# Minibinder mutations against an RsmD family RNA methyltransferase

The target is an RsmD family RNA methyltransferase from Tissierellia, or possibly one domain of it.

Target sequence: MRVISGVKRGLKLFSPVDFDVRPTTDKVKESIFNILFDIDKSSIVLDLFSGSGAMGIEFLSRGAKMCYFCDFSKKSIEITRKNLTKSDFLKSSVILNYDYFASLEYFFENNIKFDYIFLDPPYATNYISETLKFILNKNILNKNGLIILETDRNLQIEGFKVIKEKKYSKTIVLFLEGV

Starting binder: QNLYQVFFDDGRISYLFTIVKVRGKWTLMIFIVRKSDDGDDLEVSAGTFEISESEVKPILEALEELKRAAQ

Co-folded model of the target and the binder:
């Protein structure tokens, strides 16, 4: 996988080939960011299931101010850290090796809110619904912020407005905003 | 004030130290990486250490002094 655009356009990232986490393809990533269009330079981003960190790094390359990278897996966090080093974005990053819910609790307790939240949790989990409920009830998303949710299944979305849905072979991407 | 981060880079080695409190526990996370001459290989030393609250400020001060000494 590579950085598609921005200050690190073309940079190749380390791959998580020996992890259970499926990386977003370059084509899906490009499609997501074409829909997002401009990334405000003041944006604070959350990559909650970071894997290699490719999505959060794309936001940073396109001008986001800061990204929080979270993953339970030590191996995923090691790759995220290596990719942040390779892209020169360590300084613009906070890296948390905690489960997703502990990370969400930390954000709430410390009044940290996000302009973009990227969610690509492991398959066969209920983490999507629990995460969306938490974000809604605890106001983790800034006004006019967006949630980008990558999933393999159709979902009933409650409490957020689905402003866009894109379907690919086995992947569905939903763009959610607060009401 | 439940997160402190010290980052510095001396041209070949990047240092990232994170002190964070999650679920009532303070943790020091250390990440030190050396890039190879061609930039494609990374040598990584990493560690995670539970620390007491009383250790947070002295460790942070030591890390900031190390950053100043590294220019």
């Amino acid at each position: 996988m590579r950085v598609i655009s921005g200050v690190k356009r073309g940079l190749k990232l380390f791959s998580p080939v020996d992890f259970d986490v499926r990386p977003t393809t370059d084509k899906v990533k490009e499609s997501i960011f074409n829909i997002l269009f401009d990334i405000d330079k003041s944006s604070i981003v959350l990559d909650l299931f970071s894997g290699s960190g490719a999505m959060g790094i794309e936001f940073l390359s396109r001008g986001a101010k800061m990204c929080y990278f979270c993953d339970f897996s030590k191996k995923s966090i090691e790759i995220t850290r290596k990719n942040l080093t390779k892209s020169d974005f360590l300084k613009s990053s906070v890296i948390l090796n905690y489960d997703y819910f502990a990370s969400l609790e930390y954000f709430f307790e410390n009044n940290i809110k996000f302009d973009y939240i990227f969610l690509d949790p492991p398959y066969a989990t209920n983490y999507i619904s629990e995460t969306l409920k938490f974000i809604l009830n605890k106001n983790i998303l800034n006004k006019n912020g967006l949630i980008i949710l990558e999933t393999d299944r159709n979902l009933q979305i409650e409490g957020f407005k689905v402003i866009k849905e894109k379907k690919y072979s086995k992947t569905i991407v939903l763009f959610l905003e607060g009401v | 004030q439940n997160l402190y981060q010290v980052f510095f880079d001396d041209g070949r080695i990047s240092y990232l130290f994170t002190i964070v409190k999650v679920r009532g526990k303070w943790t020091l996370m250390i990440f030190i990486v050396r890039k190879s001459d061609d930039g494609d290989d990374l040598e990584v030393s990493a560690g995670t250490f539970e620390i007491s609250e009383s250790e947070v400020k002295p460790i942070l001060e030591a890390l900031e002094e190390l950053k100043r000494a590294a220019q």

Every structure here, and every verdict on whether a mutation strengthens, weakens or preserves binding, is computed rather than measured.

## 1. Q5F

Q5F likely makes the binder far looser than the starting design, which remains the incumbent. Gln5, on the binder's first strand, hydrogen bonds to the backbone of target Ser93. Phenylalanine has no polar group to continue that bond, and the variant cannot be placed on the target with confidence. The lost bond is a plausible cause.

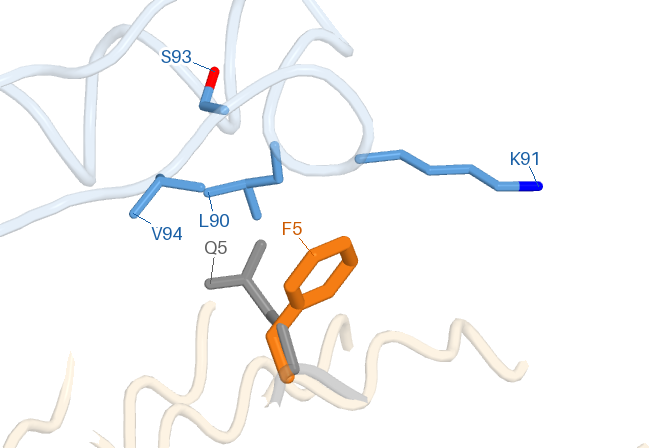
Q5F laid onto the earlier design's pose near target Leu90, Lys91, Ser93 and Val94, with the old side chain gray, the new one orange and target residues blue. The close-ups each come from a single predicted structure, whose polar contacts are dashed; the discussion ignores those that don't recur across predictions.

## 2. N2S

The binder carrying N2S is predicted to roughly match the incumbent. Its loop residue Asn2 hydrogen bonds to target Asn110, and serine does the same, so either small polar side chain seems to serve. The incumbent keeps Asn2.

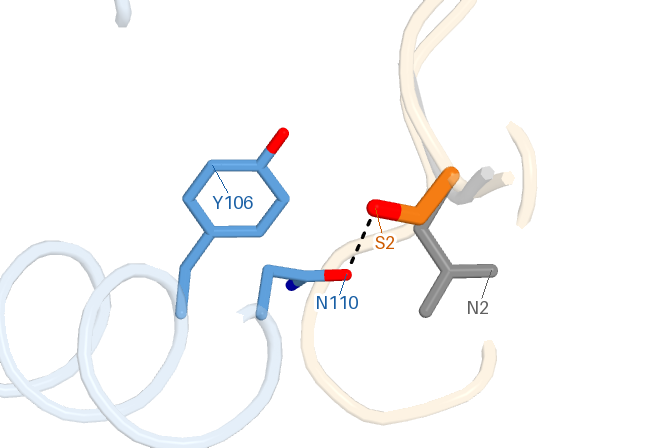
N2S beside target Tyr106 and Asn110.

## 3. T27N

With T27N, predicted binding gets worse, and the mutation is dropped. Thr27, on the binder's third strand, hydrogen bonds to target Tyr98. Asparagine also makes that bond, so the contacts do not explain the loss. One possibility is that threonine, being beta-branched, suits a strand better.

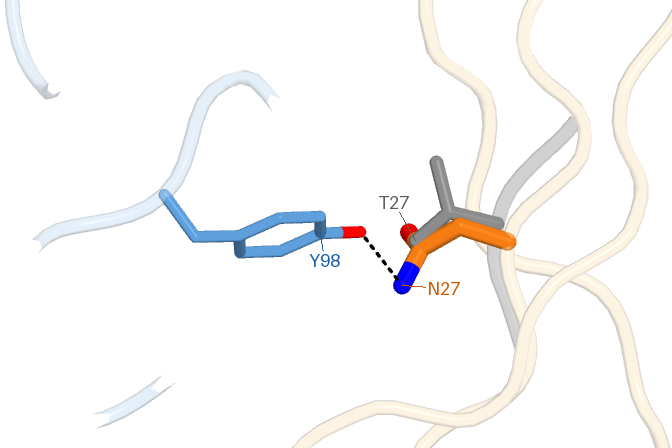
T27N beside target Tyr98.

## 4. K35S

Given K35S, binding is expected to be greatly diminished. Lys35, in a binder loop, forms a salt bridge with target Asp88, whereas the short, neutral serine finds no lasting partner.

The binder also shifts on the target. Its Met29 gains contact with target Tyr98, its Phe31 trades target Leu90 for Ile77, and its Arg23 loses a salt bridge to target Asp99. This suggests that the lysine helps hold the whole binder in position, and the incumbent retains it.

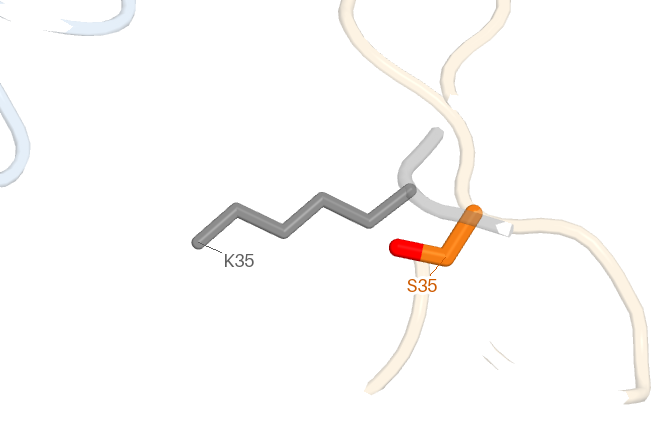
K35S with the old binder laid onto the new pose and no target residue near enough to draw.

## 5. V20R, V22I and F31E

Together, V20R, V22I and F31E likely make a much looser binder, and none is kept. Val20 and Val22, on the binder's second strand, rest against target Tyr98 and Tyr106, while its third-strand Phe31 lies against target Arg81 and Leu90.

No reliable bound arrangement emerges for the variant. Putting charges at two hydrophobic contacts may be costly, but the three mutations cannot be judged separately.

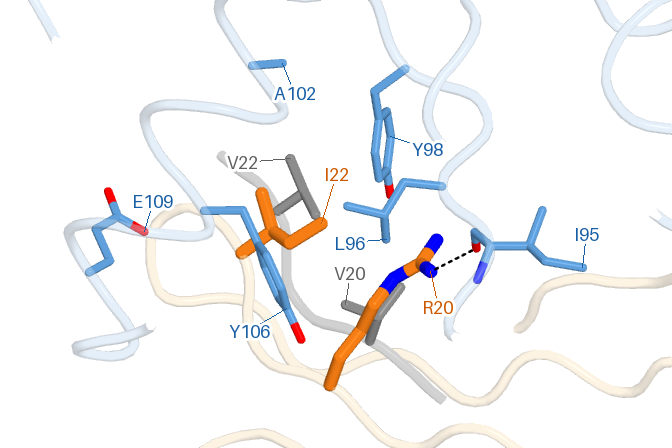
V20R and V22I near target Leu96, Tyr98, Ala102 and Tyr106.

## 6. R23D

The R23D variant is predicted to fall far short of the incumbent and is discarded. Binder Arg23 reaches from a loop to form salt bridges with target Asp99 and Glu105, and it also leans on target Ala102. With aspartate, the binder's placement becomes uncertain. A negative charge facing two acidic residues probably turns attraction into repulsion.

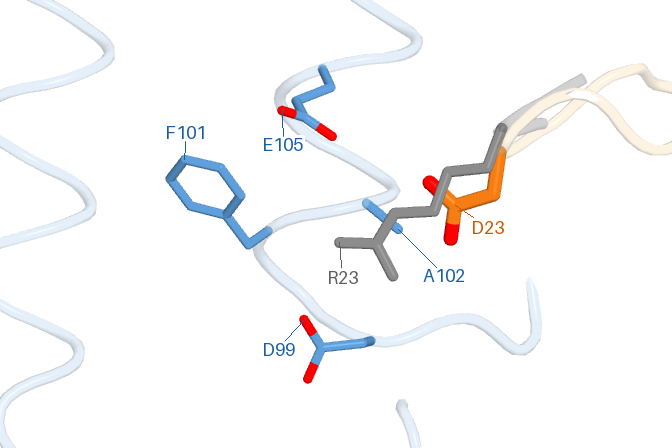
R23D near target Asp99, Phe101, Ala102 and Glu105.

## 7. V22R, R23M and F31Y

When it comes to V22R, R23M and F31Y, modelled binding gets much worse, so the incumbent stands. Binder Arg22 keeps valine's contact with target Tyr98 but loses Tyr106, and binder Met23 holds none of arginine's partners. Binder Tyr31 still lies against target Arg81 and Leu90 and adds a hydrogen bond to Thr85.

Elsewhere, binder Val20 and Thr27 lose their contacts with target Tyr98, and binder Leu42 leaves target Phe14. The losses apparently outweigh the new bond, though no single mutation can be blamed.

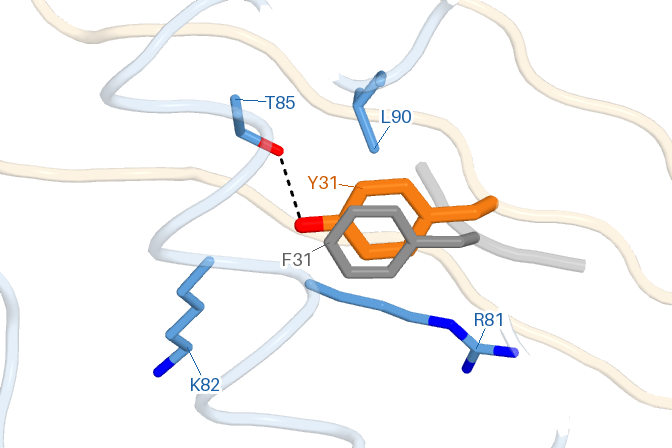
F31Y among target Arg81, Lys82, Thr85 and Leu90.

## 8. S14E

Given S14E, binding is expected to improve, and this variant becomes the incumbent. Ser14, on the binder's second strand, only grazes target Thr85 and Leu90. The longer glutamate packs against both, hydrogen bonds to Thr85, and makes a salt bridge and a backbone hydrogen bond with target Arg81.

Binder Leu16 now meets target Arg81 and Leu90, and binder Met29 meets target Leu96, although binder Phe31 gives up Leu90. Added reach and a complementary charge probably account for the gain.

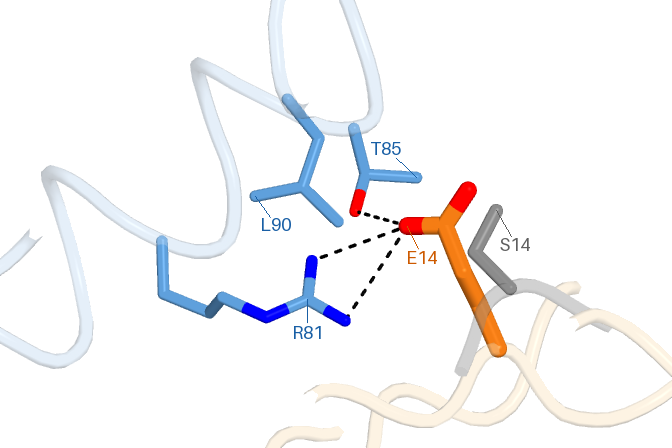
S14E beside target Arg81, Thr85 and Leu90.

## 9. L42K

L42K likely leaves the binder far looser than the new incumbent and is not kept. Leu42, in a binder loop, nestles against target Phe14, Lys82 and Thr85, while the lysine variant yields no dependable pose. An aromatic ring and the hydrocarbon stem of Lys82 are natural neighbours for leucine, and another positive charge there may be repelled.

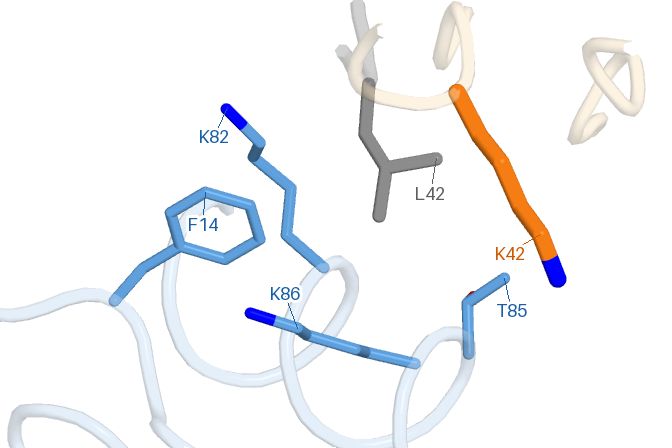
L42K near target Phe14, Lys82, Thr85 and Lys86.

## 10. V22Y, R23H and A46H

Carrying V22Y, R23H and A46H, the binder is predicted to underperform the incumbent by a wide margin. Binder Tyr22 retains target Ala102 and Tyr106 but exchanges Tyr98 for packing and a hydrogen bond with Glu105. Binder His23 loses arginine's salt bridges and merely brushes target Glu105 and Glu109. On the binder's fourth strand, Ala46 touches only target Glu78, whereas histidine also reaches Lys74 and Asn97.

Binder Glu14 and Phe31 lose backbone hydrogen bonds to target Arg81, and Glu14 slips off target Leu90. The mutations' individual effects are unresolved, and all three are dropped.

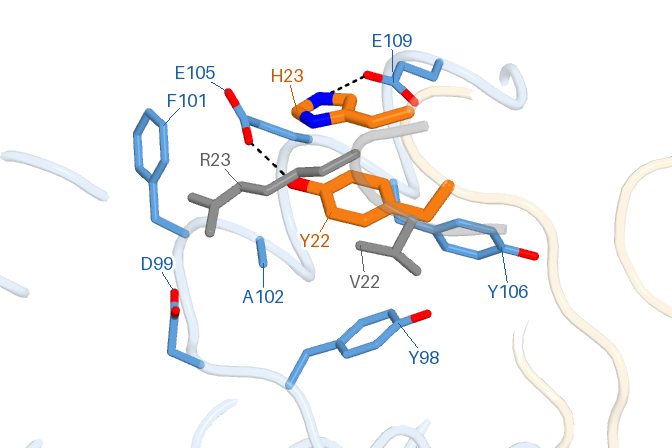
V22Y and R23H near target Tyr98, Asp99, Ala102, Glu105, Tyr106 and Glu109.

## 11. A46Y

With A46Y, predicted binding gets much better, and the mutation joins S14E in the incumbent. Where alanine meets only target Glu78, tyrosine spreads across target Lys74, Ile77, Glu78 and Asn97 and hydrogen bonds to Asn97. A large ring with a polar tip seems to suit this mixed surface, most of which a methyl group cannot reach.

The gain comes despite binder Glu14 losing its backbone bond to target Arg81 and its packing with Leu90, and binder Met29 losing target Tyr98.

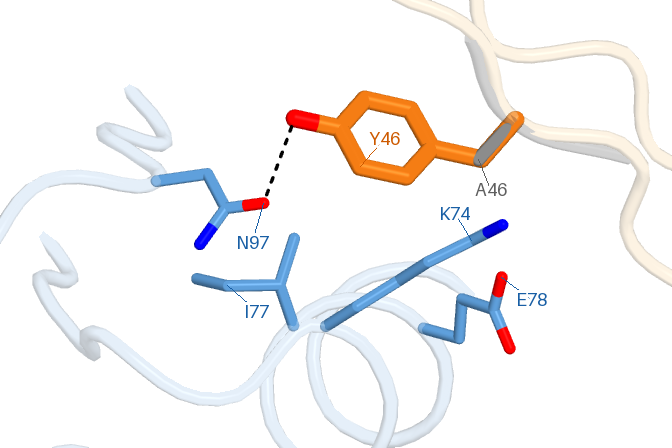
A46Y among target Lys74, Ile77, Glu78 and Asn97.

## 12. Q5L

Given Q5L, sharply diminished binding is expected, and the binder keeps Gln5. Leucine is close to glutamine in size, but its side chain cannot hydrogen bond to the backbone of target Ser93, and no trustworthy pose results. Since phenylalanine fares similarly, the missing polar group is a likelier explanation than bulk.

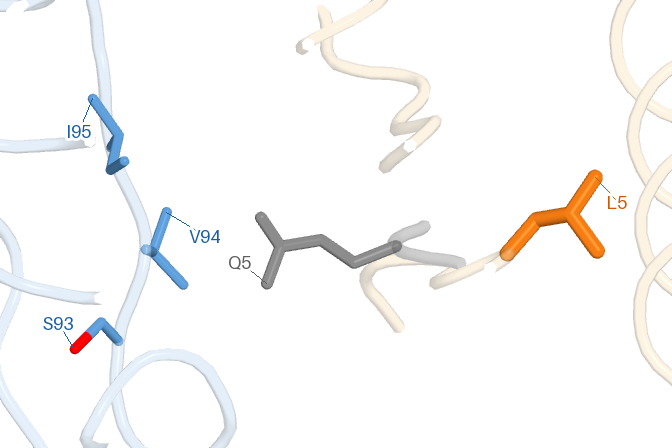
Q5L laid onto the earlier design's pose near target Ser93, Val94 and Ile95.

## 13. R23Q

R23Q likely makes the binder neither tighter nor looser, leaving the incumbent unchanged. Glutamine gives up the salt bridges to target Asp99 and Glu105, but it hydrogen bonds to Glu105 and stays against Ala102. A positive charge therefore looks dispensable here, which supports repulsion as the trouble with R23D.

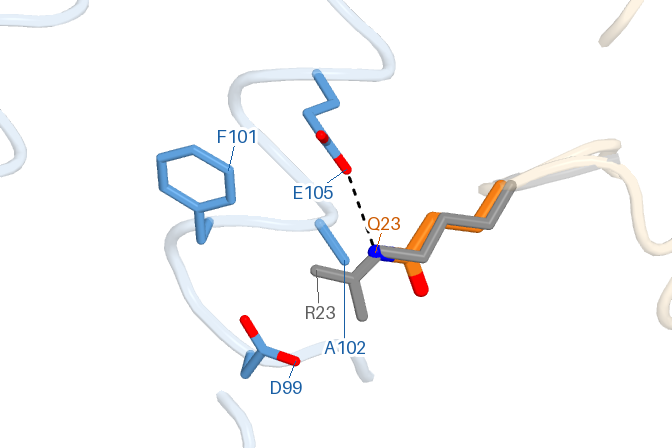
R23Q near target Asp99, Phe101, Ala102 and Glu105.

## 14. F7I, G39P and V44L

The binder carrying F7I, G39P and V44L is predicted to outperform the incumbent and replaces it. On its first strand, Ile7 preserves phenylalanine's contacts with target Leu90 and Lys91. Its loop residue Pro39 skims target Phe14 and Lys86, where glycine has no stable contact. Its fourth-strand Leu44 adds target Arg81 to valine's partners, Glu78 and Lys82.

Binder Asp40 also gains a salt bridge to target Lys86, while binder Glu14 and Val33 pick up packing with target Leu90 and Thr85, respectively. Proline may stiffen the loop and leucine may fill space better, but the credit belongs to the set.

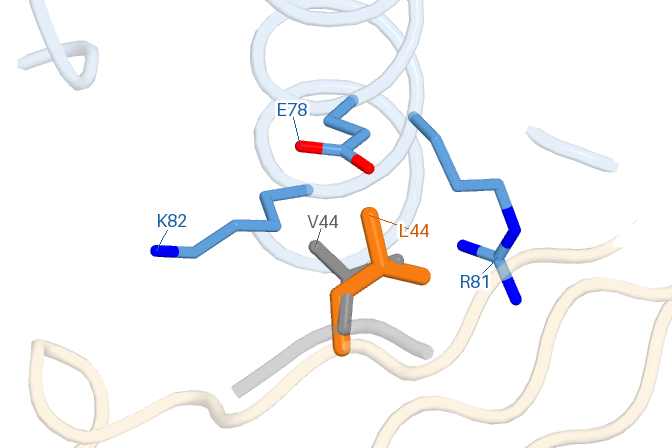
V44L beside target Glu78, Arg81 and Lys82.

## 15. L3W, M29A and P39F

As for L3W, M29A and P39F, computed binding gets far worse, and none is carried forward. On the binder's first strand, Leu3 contacts target Val94 and Tyr106, but tryptophan keeps only Val94. Trimming the binder's third-strand Met29 to alanine removes its contact with target Leu96. Binder Phe39 settles against target Lys86, while binder Phe31 loses target Ile95. Thinner hydrophobic packing could explain the result, though each mutation's share is unknown.

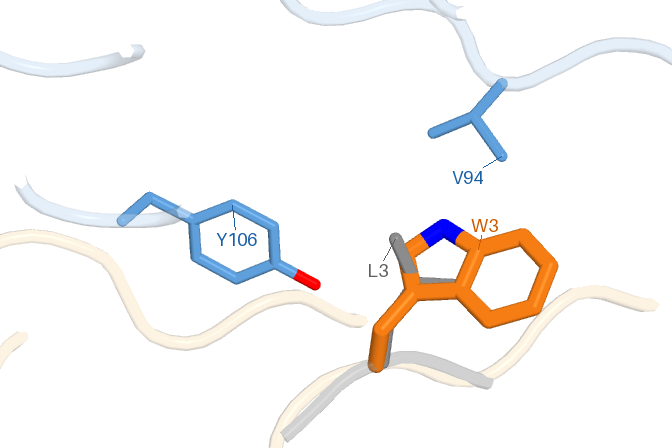
L3W beside target Val94 and Tyr106.

## 16. V22W, P39D and D40F

Given V22W, P39D and D40F, binding is expected to be much weaker, so the incumbent stays. Binder Trp22 touches target Tyr98, Ala102 and Tyr106, just as valine does. Binder Asp39 rests against target Lys86, but binder Phe40 forfeits the salt bridge to that lysine and finds no steady substitute.

Binder Arg23 also loses target Asp99 and Ala102, and binder Leu3 loses target Val94. Crowding by tryptophan, the altered loop or both may be responsible.

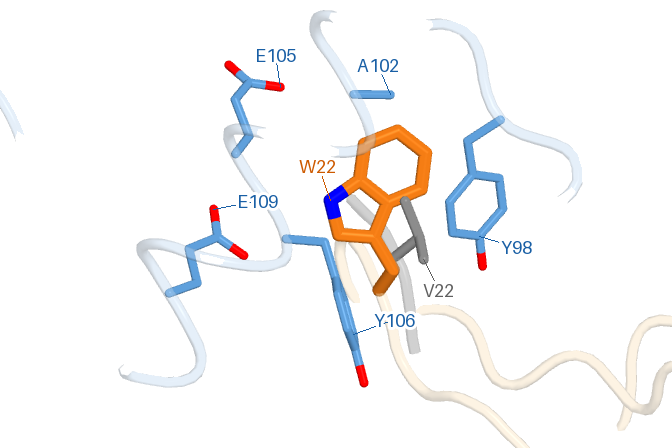
V22W near target Tyr98, Ala102, Glu105 and Tyr106.

## 17. V22E

V22E likely makes the binder looser than the incumbent and is set aside. Glutamate maintains valine's packing with target Tyr98, Ala102 and Tyr106, but it brings a negative charge close to target Glu105.

Binder Val20 and Thr27 lose their contacts with target Tyr98, and binder Leu3 leaves target Val94, although binder Glu14 regains its backbone bond to target Arg81. Repulsion plausibly unsettles the neighbouring packing.

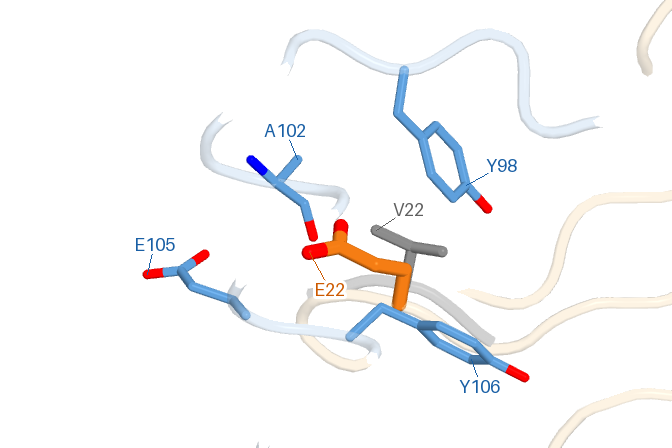
V22E near target Tyr98, Ala102, Glu105 and Tyr106.

## 18. R23N

The R23N variant is predicted to bind about as well as the incumbent, which keeps Arg23. Asparagine makes only glancing contact with target Ala102 and Glu105 and forms no salt bridge, while binder Glu14 recovers its backbone bond to target Arg81. As with glutamine, a neutral polar side chain appears sufficient here.

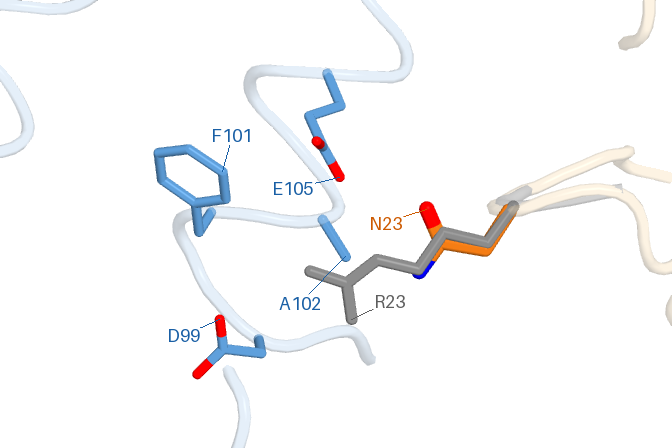
R23N near target Asp99, Phe101, Ala102 and Glu105.

## What the predictions favor

The best design overall is variant 14, which carries F7I, S14E, G39P, V44L and A46Y. It is predicted to bind far better than the starting design, and its interface is modelled with confidence.

Final binder: QNLYQVIFDDGRIEYLFTIVKVRGKWTLMIFIVRKSDDPDDLELSYGTFEISESEVKPILEALEELKRAAQ

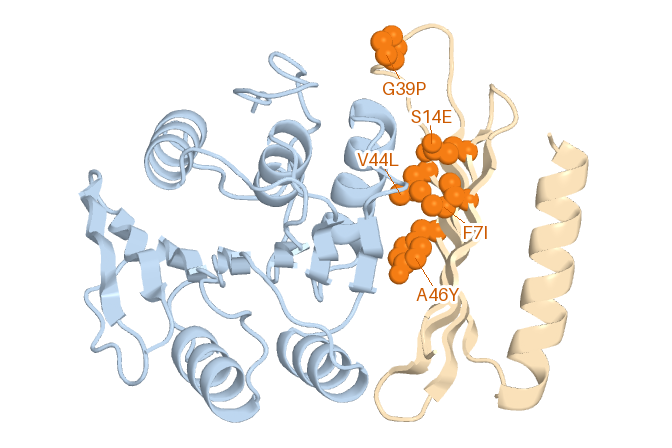
The whole final complex, with the target pale blue, the binder pale orange and side chains that differ from the start as orange spheres.

The predictions favor side chains long enough to engage the target helix running from Lys74 to Lys86. The clearest cases are binder Tyr46, which covers target Lys74, Ile77 and Glu78 and bonds to nearby Asn97, and binder Glu14, which pairs with target Arg81 and Thr85. Binder Ile7, Pro39 and Leu44 are favored as a group.

Hydrophobic residues carry much of the remaining modelled interface. Binder Leu42 sits by target Phe14 and Lys82, and binder Val20 and Val22 sit by target Tyr98 and Tyr106. Binder Leu3, Met29 and Phe31 line the target strand from Val94 to Leu96, although these three and Val20 are only mutated in combinations.

Among the binder's polar residues, the predictions favor keeping Gln5 for the backbone of target Ser93, Lys35 for target Asp88, and Thr27 beside target Tyr98. Binder position 2 accepts asparagine or serine, and position 23 accepts arginine, glutamine or asparagine. The binder changes to avoid, by these predictions, are hydrophobic replacements at position 5, asparagine at 27, serine at 35, lysine at 42, and acidic side chains at 22 or 23, near the target's acidic patch of Asp99 and Glu105.